Student: The target is a bacterial nucleoside diphosphate kinase regulator: MFADHVPTLTDFDFRRLDALFDRIRRQVAPPPTLSVLERDLGRAVVVPPDQVPSTVVTMNSRAVVLDLDNQERRELTLVFPSSADIEAGRVSVLAPLGSALIGSREGSDISWRTPRGERRMRVERVVYQPEAAGRFDL

The starting antibody Fv, numbered sequentially along each chain, is: VH: EVQLQQSGAELVKPGASVKLSCTASGFTFESHNEHWVKQRPEQGLEWIGRIMPPIGFTKYDPKFQGKATITADTSSNSAYLQLSSLTSEDTAVYYCSRNSGNIPSDYWGQGTLVTVSA VL: DIQMTQSPSSLSASLGGKVTITCKASQDGDNAQAWYQHKPGKGPRLLIHYATKNAPGIPSRFSGSGSGRDYSFSISNLEPEDIATYYCLQELLRLTFGGGTKLEIK

Predicted complex (target, then binder):
């Protein structure tokens, strides 16, 4: 995630992510994305769930992302690690793509580092956001 | 220009409580974490905890659970550190800090000396 | 448990000289690392953020380097005003400080 990207999170998501970070910090080898995500969430704008714009990727949102290098589109669901399933398009928030996606908005570009260099994608559309659908428990 | 102004020095007795303030000017209080840090005489800096003022969400280092309470008042751009059941180990300078946008913890208050003396 | 191991704990150097302070993080912070100057009676002053970037108004004689878990901080052309304690810091959702380095100038 670029340093000038300020994510927007719901209060509910932020509290659950903070608890997740506490649990994972106790592991012998925490994921390399943990510190990146923690740093970025330390600068986040946090709002009540009923006030988050419908264009923000929240936890359990489904979004269409455009790969800016090859123009391929994928529909992904952003999930907590226990629900991850790459084959079903459920991307963990602790995966490189997921950590870049949380709190981003429609029309924004996201990026993360890979061994081959920087990957860049565009959040084209938030197809489903739990908060916009009245689900404040997801 | 952003500034953090902390309340004045405190001389207090063991067992009492004290409430310190930190007031920001020059930026909005929302979207910024506010931290409190302790420095005992001749010792390093220790993180006490943080608050996210718009939502009131706090987190504390385990050492300070039950000792410290951090609150905020967004209408006055102020945050507060309350220390309870004071002992001589609470004698220290206490700092507040805030981040602004992309620069982490770029603003610090001048510090408040708390002296706990019988 | 994140820890920042800073060394040395103290330094003595001459005016106009150069000093280097190191800091090792127990976990990779991905540029969430900073360097601060602290003088008695004042709040800490940010010198370097994102491991290598000078904060606004900080002269180039202050510099930071490193990434991942290994970080260095240098002051060249030492001036009397540089007498202070210097801290490394990793800022994530909490602040984790190194033990500090007291700099004296002879």
């Amino acid at each position: 995630m670029f340093a000038d990207h300020v994510p927007t999170l719901t209060d509910f998501d932020f509290r659950r992510l903070d608890a997740l970070f506490d649990r994972i910090r106790r592991q012998v080898a925490p994921p390399p994305t943990l510190s990146v995500l923690e740093r970025d969430l330390g600068r986040a704008v946090v709002v009540p769930p009923d006030q988050v714009p419908s264009t923000v990727v929240t936890m359990n949102s489904r979004a269409v992302v455009l790969d800016l290098d090859n123009q391929e589109r994928r529909e992904l669901t952003l999930v907590f690690p226990s629900s991850a399933d790459i084959e079903a398009g459920r991307v963990s928030v602790l995966a490189p793509l997921g950590s870049a996606l949380i709190g981003s908005r429609e029309g924004s570009d996201i990026s993360w580092r890979t061994p081959r260099g920087e990957r860049r994608m565009r959040v084209e559309r938030v197809v489903y956001q739990p908060e916009a659908a009245g689900r404040f428990d997801l | 220009e952003v500034q953090l102004q902390q309340s004045g020095a405190e001389l207090v007795k063991p067992g009492a409580s004290v409430k310190l303030s930190c007031t920001a000017s020059g930026f909005t209080f929302e979207s910024h974490n506010e931290h409190w840090v302790k420095q005992r005489p001749e010792q390093g800096l220790e993180w006490i905890g943080r608050i996210m003022p718009p939502i009131g969400f706090t987190k504390y280092d385990p050492k300070f659970q039950g000792k410290a309470t951090i609150t905020a008042d967004t209408s006055s751009n102020s945050a507060y550190l309350q220390l309870s059941s004071l002992t001589s180990e609470d004698t220290a300078v206490y700092y507040c800090s805030r981040n602004s946008g992309n620069i982490p913890s770029d603003y610090w208050g001048q510090g408040t000396l708390v002296t706990v003396s019988a | 448990d994140i820890q920042m191991t800073q060394s040395p704990s103290s330094l003595s150097a001459s005016l106009g000289g150069k000093v280097t302070i190191t800091c090792k993080a127990s976990q990779d912070g991905d540029n969430a690392q900073a360097w601060y100057q602290h003088k008695p009676g004042k709040g800490p002053r940010l010198l370097i953020h994102y491991a290598t970037k000078n904060a606004p108004g900080i002269p180039s004689r202050f510099s930071g380097s490193g990434s991942g878990r290994d970080y260095s901080f240098s002051i060249s052309n030492l001036e009397p005003e540089d007498i202070a304690t210097y801290y490394c810091l990793q800022e994530l959702l909490r602040l984790t400080f190194g033990g500090g380095t007291k700099l004296e100038i002879k």

Where does it sit?

Tutor: Across two target helices and a neighbouring strand. The heavy chain meets target F14, D18 and V46, while the light chain lies along target S35 to L41. All structures and binding effects here are model predictions, not experimental findings.

Student: In the first trial, is heavy N102->I + light D28->E favourable?

Tutor: It is predicted to be neutral. Heavy 102, in CDR-H3, only grazes target V6 and R43 as either residue. Light 28 loses its backbone hydrogen bond to target S35, at no evident net cost. The parent sequence stays.

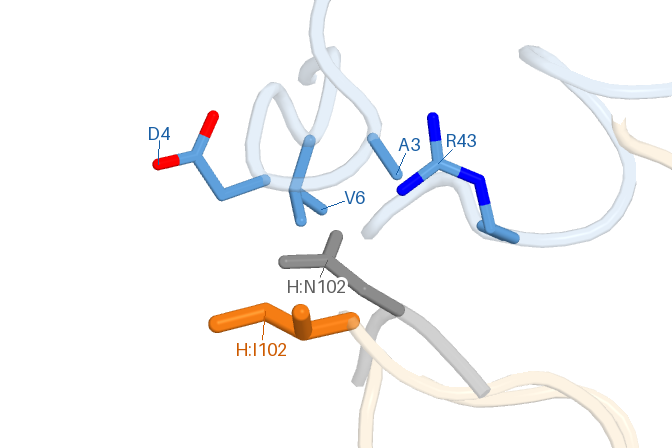
Heavy N102->I near target A3, D4, V6 and R43, with the old side chain gray, the new one orange and target residues blue. In every panel, a dashed line is a polar contact in that particular model; the text counts only contacts that most of the models share.

Student: Does heavy R50->P + heavy K59->R sacrifice binding strength?

Tutor: Yes, predicted strength falls, so both are dropped. In CDR-H2, arginine at 59 keeps lysine's salt bridges to target D18 and D22, but proline cannot replace the bridge from heavy R50 to D18. That lost charge pair is a plausible cause, though proline may also strain the backbone.

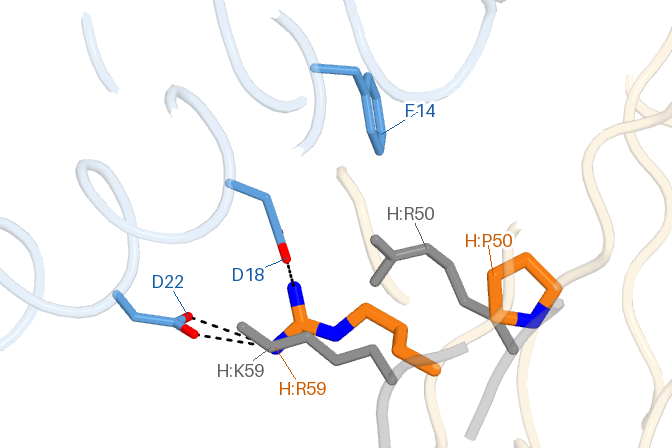
Heavy R50->P + heavy K59->R with target F14, D18 and D22.

Student: Should light G29->Y keep, gain or lose binding?

Tutor: It is expected to keep it. Glycine in CDR-L1 hardly reaches target S35, whereas tyrosine rests against target R25. Light L93 meanwhile loses contact with target F14 and L41, perhaps cancelling the benefit. The parent sequence is unchanged.

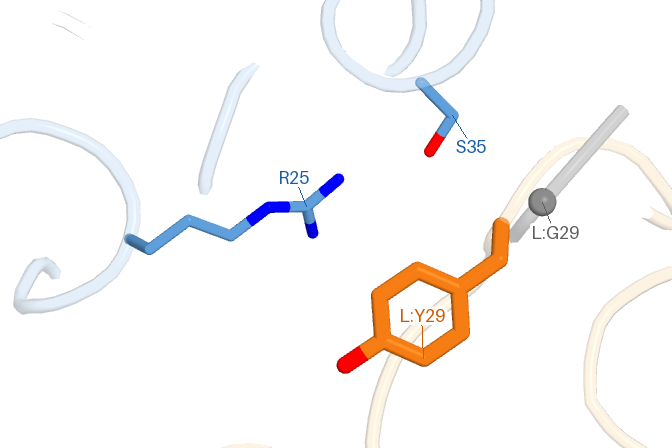
Light G29->Y with target R25 and S35.

Student: Suppose heavy F57->Y + light N31->R were present. Would the binder be poorer?

Tutor: No, it is modelled as about as good, and neither is adopted. Tyrosine preserves the ring's packing against target F14, R15 and D18, and adds a hydrogen bond to D18. Light 31 goes from brushing target R39 to having no stable contact.

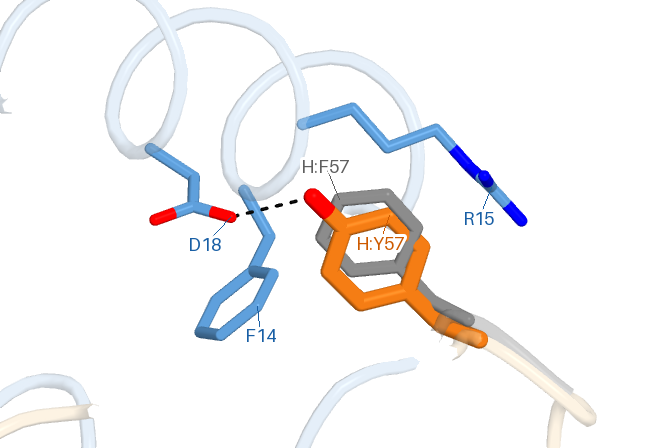
Heavy F57->Y with target F14, R15 and D18.

Student: Does heavy M52->I + light L92->G compromise binding relative to the parent sequence?

Tutor: No, it is a predicted improvement and becomes the parent sequence. Isoleucine covers target F14 and V46 as methionine does. Glycine in CDR-L3 gives up leucine's packing on target S35, E38 and R39, while heavy N33 settles against target G42 and light Q27 against target P30. Less bulk may let the loops seat better, but neither replacement is tested alone.

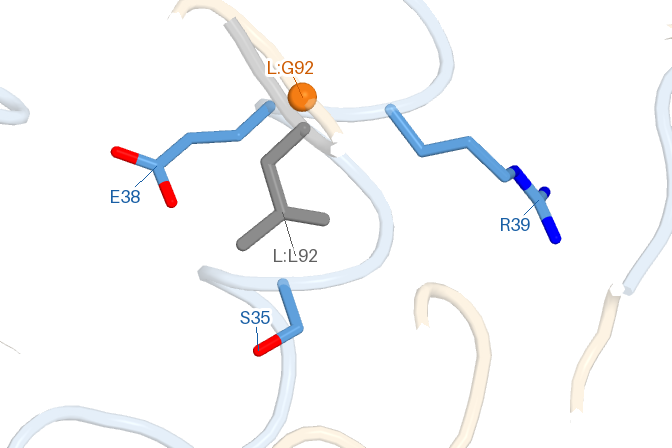
Light L92->G with target S35, E38 and R39.

Student: Is light G29->I + light A32->L + light G92->S a favourable change?

Tutor: No, it is computed to be unfavourable and is discarded. Leucine presses on target S35 and R39, which alanine only skims, and positions 29 and 92 remain marginal contacts. Light Q27, however, loses its hydrogen bond to target R25 and its packing on P30. The added bulk may displace CDR-L1.

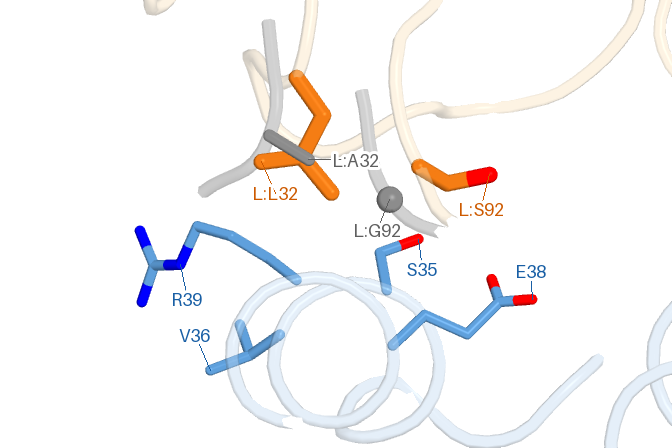
Light A32->L + light G92->S with target S35, V36, E38 and R39.

Student: Does light N31->R on its own sacrifice strength?

Tutor: No, predicted strength improves, and it joins the parent sequence. Its own contacts don't explain this: it trades a faint touch on target R39 for a place near the like-charged target R113. The benefit may be indirect, since light H49 and E91 gain contacts with R39, and heavy N102 hydrogen-bonds to the backbone of target D4. The earlier pairing with heavy F57->Y was neutral, so context seems to matter.

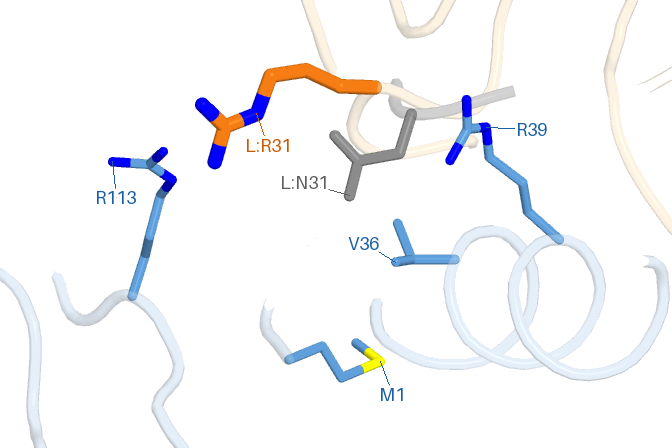
Light N31->R with target M1, V36, R39 and R113.

Student: Would heavy N33->G + heavy F57->L + light D28->Y keep, gain or lose binding?

Tutor: It is predicted to lose a great deal, so the parent sequence stands. Glycine removes the hydrogen bond from heavy 33 to the backbone of target G42. Leucine reaches target F14 but no longer R15 or D18, and light Y28 merely grazes target S35. The binder shifts, and heavy R50 loses its bridge to D18. Either heavy-chain loss could be responsible.

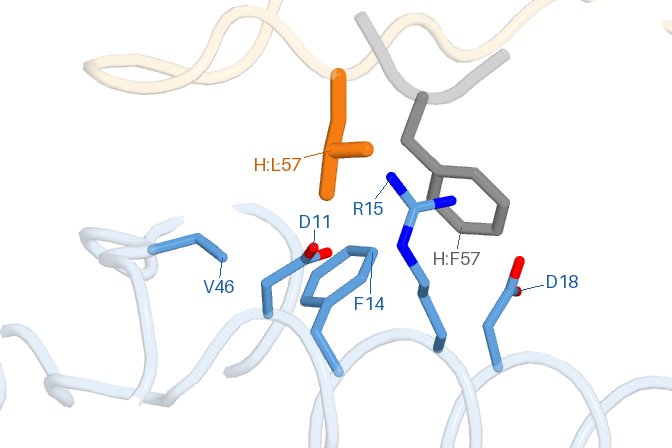
Heavy F57->L with target D11, F14, R15, D18 and V46.

Student: With heavy I55->H + light E91->Y, would the binder be poorer?

Tutor: Yes, poorer in the model, and both are left out. Histidine keeps contact with target V46 and bonds to its backbone, but gives up isoleucine's packing on D11 and backbone bond to R15. Tyrosine forfeits the salt bridge and packing between light E91 and target R39. The binder moves, and light D30 picks up a bridge to R39, apparently without making up the loss.

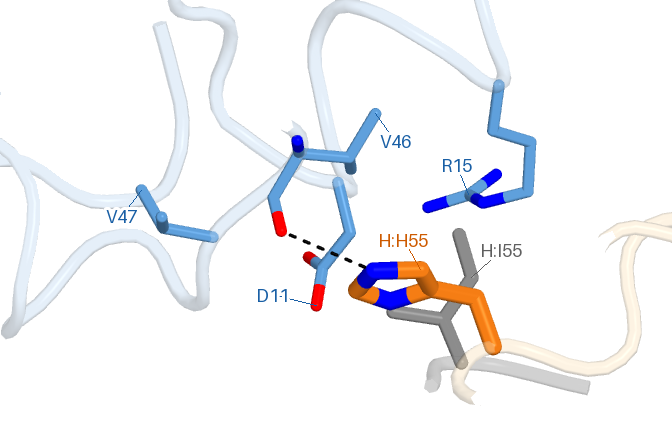
Heavy I55->H with target D11, R15, V46 and V47.

Student: Does heavy F57->I + heavy N99->T + light R94->D compromise binding?

Tutor: Yes, severely by prediction, so none is retained. Isoleucine holds target F14 and R15 but misses D18. Threonine gains packing on target R43. Light 94, previously just brushing target D22, now puts a negative charge beside it, though it also bridges to R25. Repulsion may contribute, and both trials that remove the ring at heavy 57 fare badly, albeit with other replacements present.

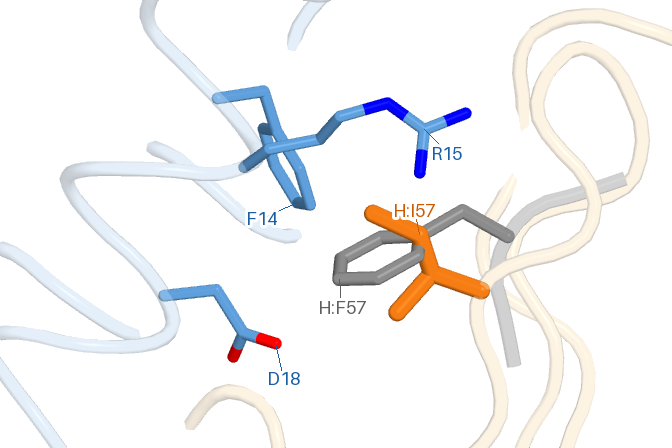
Heavy F57->I with target F14, R15 and D18.

Student: Is heavy P54->L + light G29->I + light D30->E favourable?

Tutor: Yes, it is predicted to be favourable, and all three enter the parent sequence. Leucine reaches target P48, where proline has no lasting contact. The longer glutamate lies against target P32 as well as V36, while light 29 still only skims S35. Heavy N33 and N99 gain hydrogen bonds to the backbone of target L41 and R43, respectively. Extra nonpolar contact at the edges plausibly helps, though the credit cannot be divided.

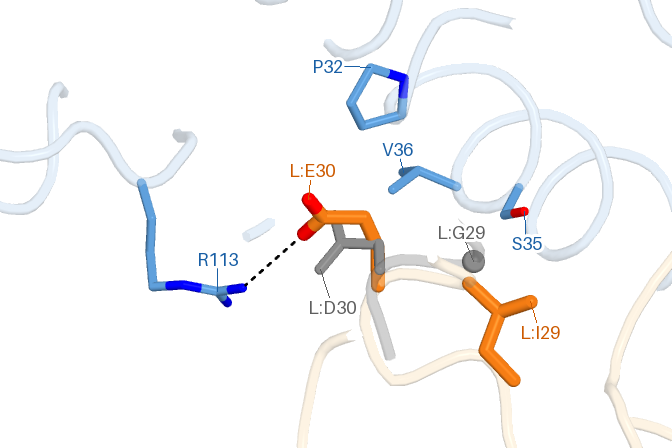
Light G29->I + light D30->E with target P32, S35, V36 and R113.

Student: Does heavy I55->K + light K53->N + light G92->R sacrifice strength?

Tutor: Yes, the predicted loss is large, and the variant is set aside. It has no reliable modelled placement, so its contacts are unknown. In the parent sequence, heavy I55 packs on target D11, light K53 bridges to target D4, and light G92 sits near target E38, R39 and G42. Losing that bridge or crowding an arginine beside R39 could each hurt.

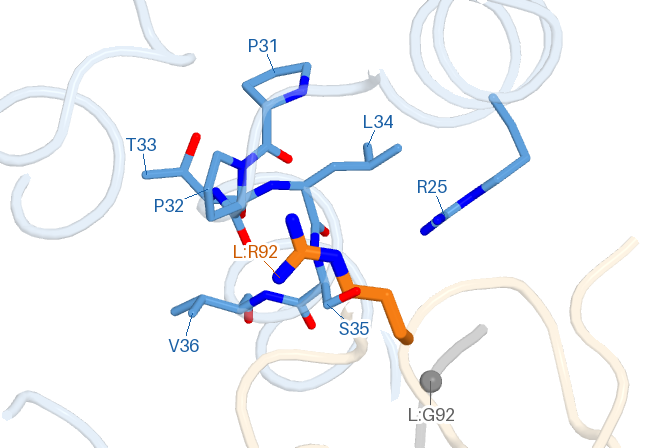
Light G92->R, laid onto the parent sequence's pose, with target R25 and P31 through V36.

Student: Is heavy P104->I + light Y50->F likely to keep, gain or lose binding?

Tutor: Likely to keep it, according to the model, so the parent sequence remains. Isoleucine retains proline's packing on target R39 and R43 and adds G42. Phenylalanine stays against R39 and also meets target F2. The tyrosine hydroxyl seems dispensable, and the added contacts bring no clear gain.

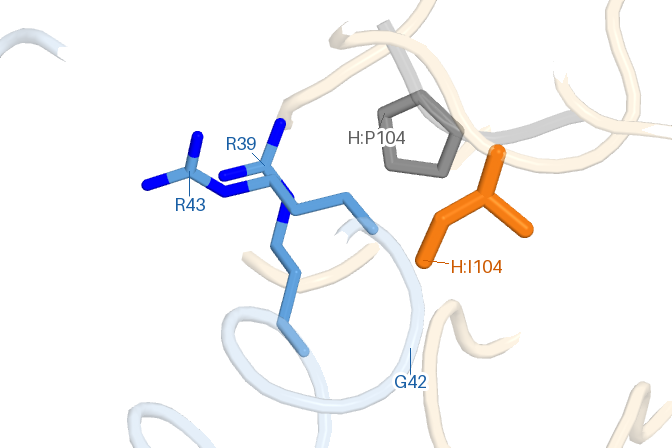
Heavy P104->I with target R39, G42 and R43.

Student: Suppose heavy R50->Q + heavy L54->G + heavy N99->D were present. Would the binder be poorer?

Tutor: Yes, it is predicted to be poorer, and they are rejected. Glutamine loses the salt bridge to target D18, and glycine loses the packing on P48. Aspartate loses the hydrogen bond to the backbone of R43, perhaps because it lacks asparagine's side-chain donor. Any of these could account for the drop.

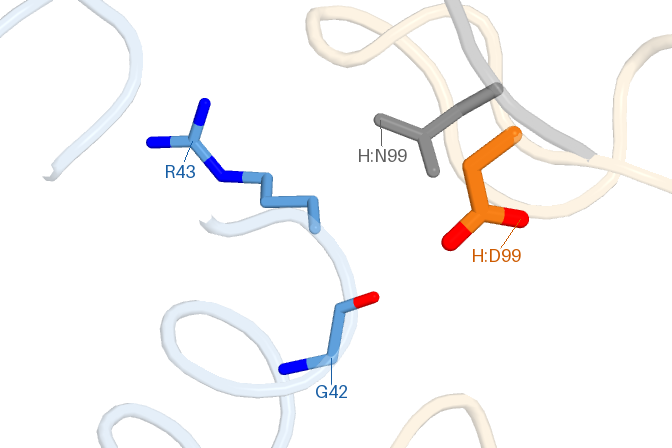
Heavy N99->D with target G42 and R43.

Student: Which design is best overall?

Tutor: The one carrying heavy M52->I + heavy P54->L + light G29->I + light D30->E + light N31->R + light L92->G. It is predicted to bind far better than the start, with a confidently modelled interface: VH: EVQLQQSGAELVKPGASVKLSCTASGFTFESHNEHWVKQRPEQGLEWIGRIIPLIGFTKYDPKFQGKATITADTSSNSAYLQLSSLTSEDTAVYYCSRNSGNIPSDYWGQGTLVTVSA VL: DIQMTQSPSSLSASLGGKVTITCKASQDIERAQAWYQHKPGKGPRLLIHYATKNAPGIPSRFSGSGSGRDYSFSISNLEPEDIATYYCLQEGLRLTFGGGTKLEIK

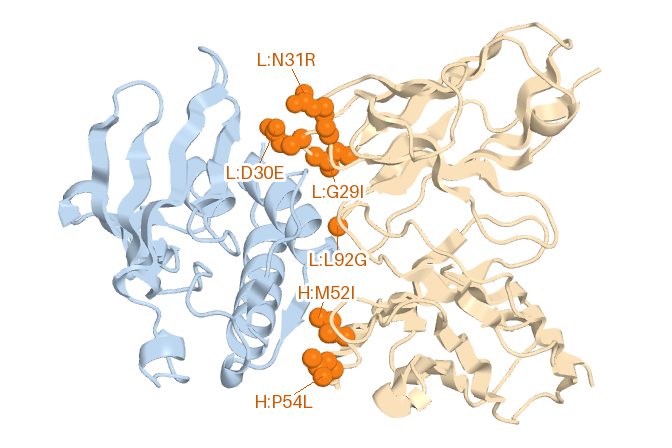
The whole final complex, with the target pale blue, the binder pale orange and side chains that differ from the start as orange spheres.

Student: What does this target want from a binder?

Tutor: The predictions favor positive charges at heavy 50 and 59 facing target D18 and D22, with an aromatic ring at heavy 57 across F14, R15 and D18. They favor nonpolar side chains at heavy 52, 54 and 55 and light 93, covering the surface around target F14, F21, V46 and P48. Asparagines at heavy 33 and 99 suit the target backbone from L41 to R43.

On the light chain, they favor E91 against target R39, K53 against D4, E30 along P32 and V36, glycine at 92 and, in this context, arginine at 31.

They argue against removing those salt bridges or the ring, adding bulk at light 32 and 92, or placing an acid beside target D22. Most of this comes from combined replacements, so the advice for any single position is an inference.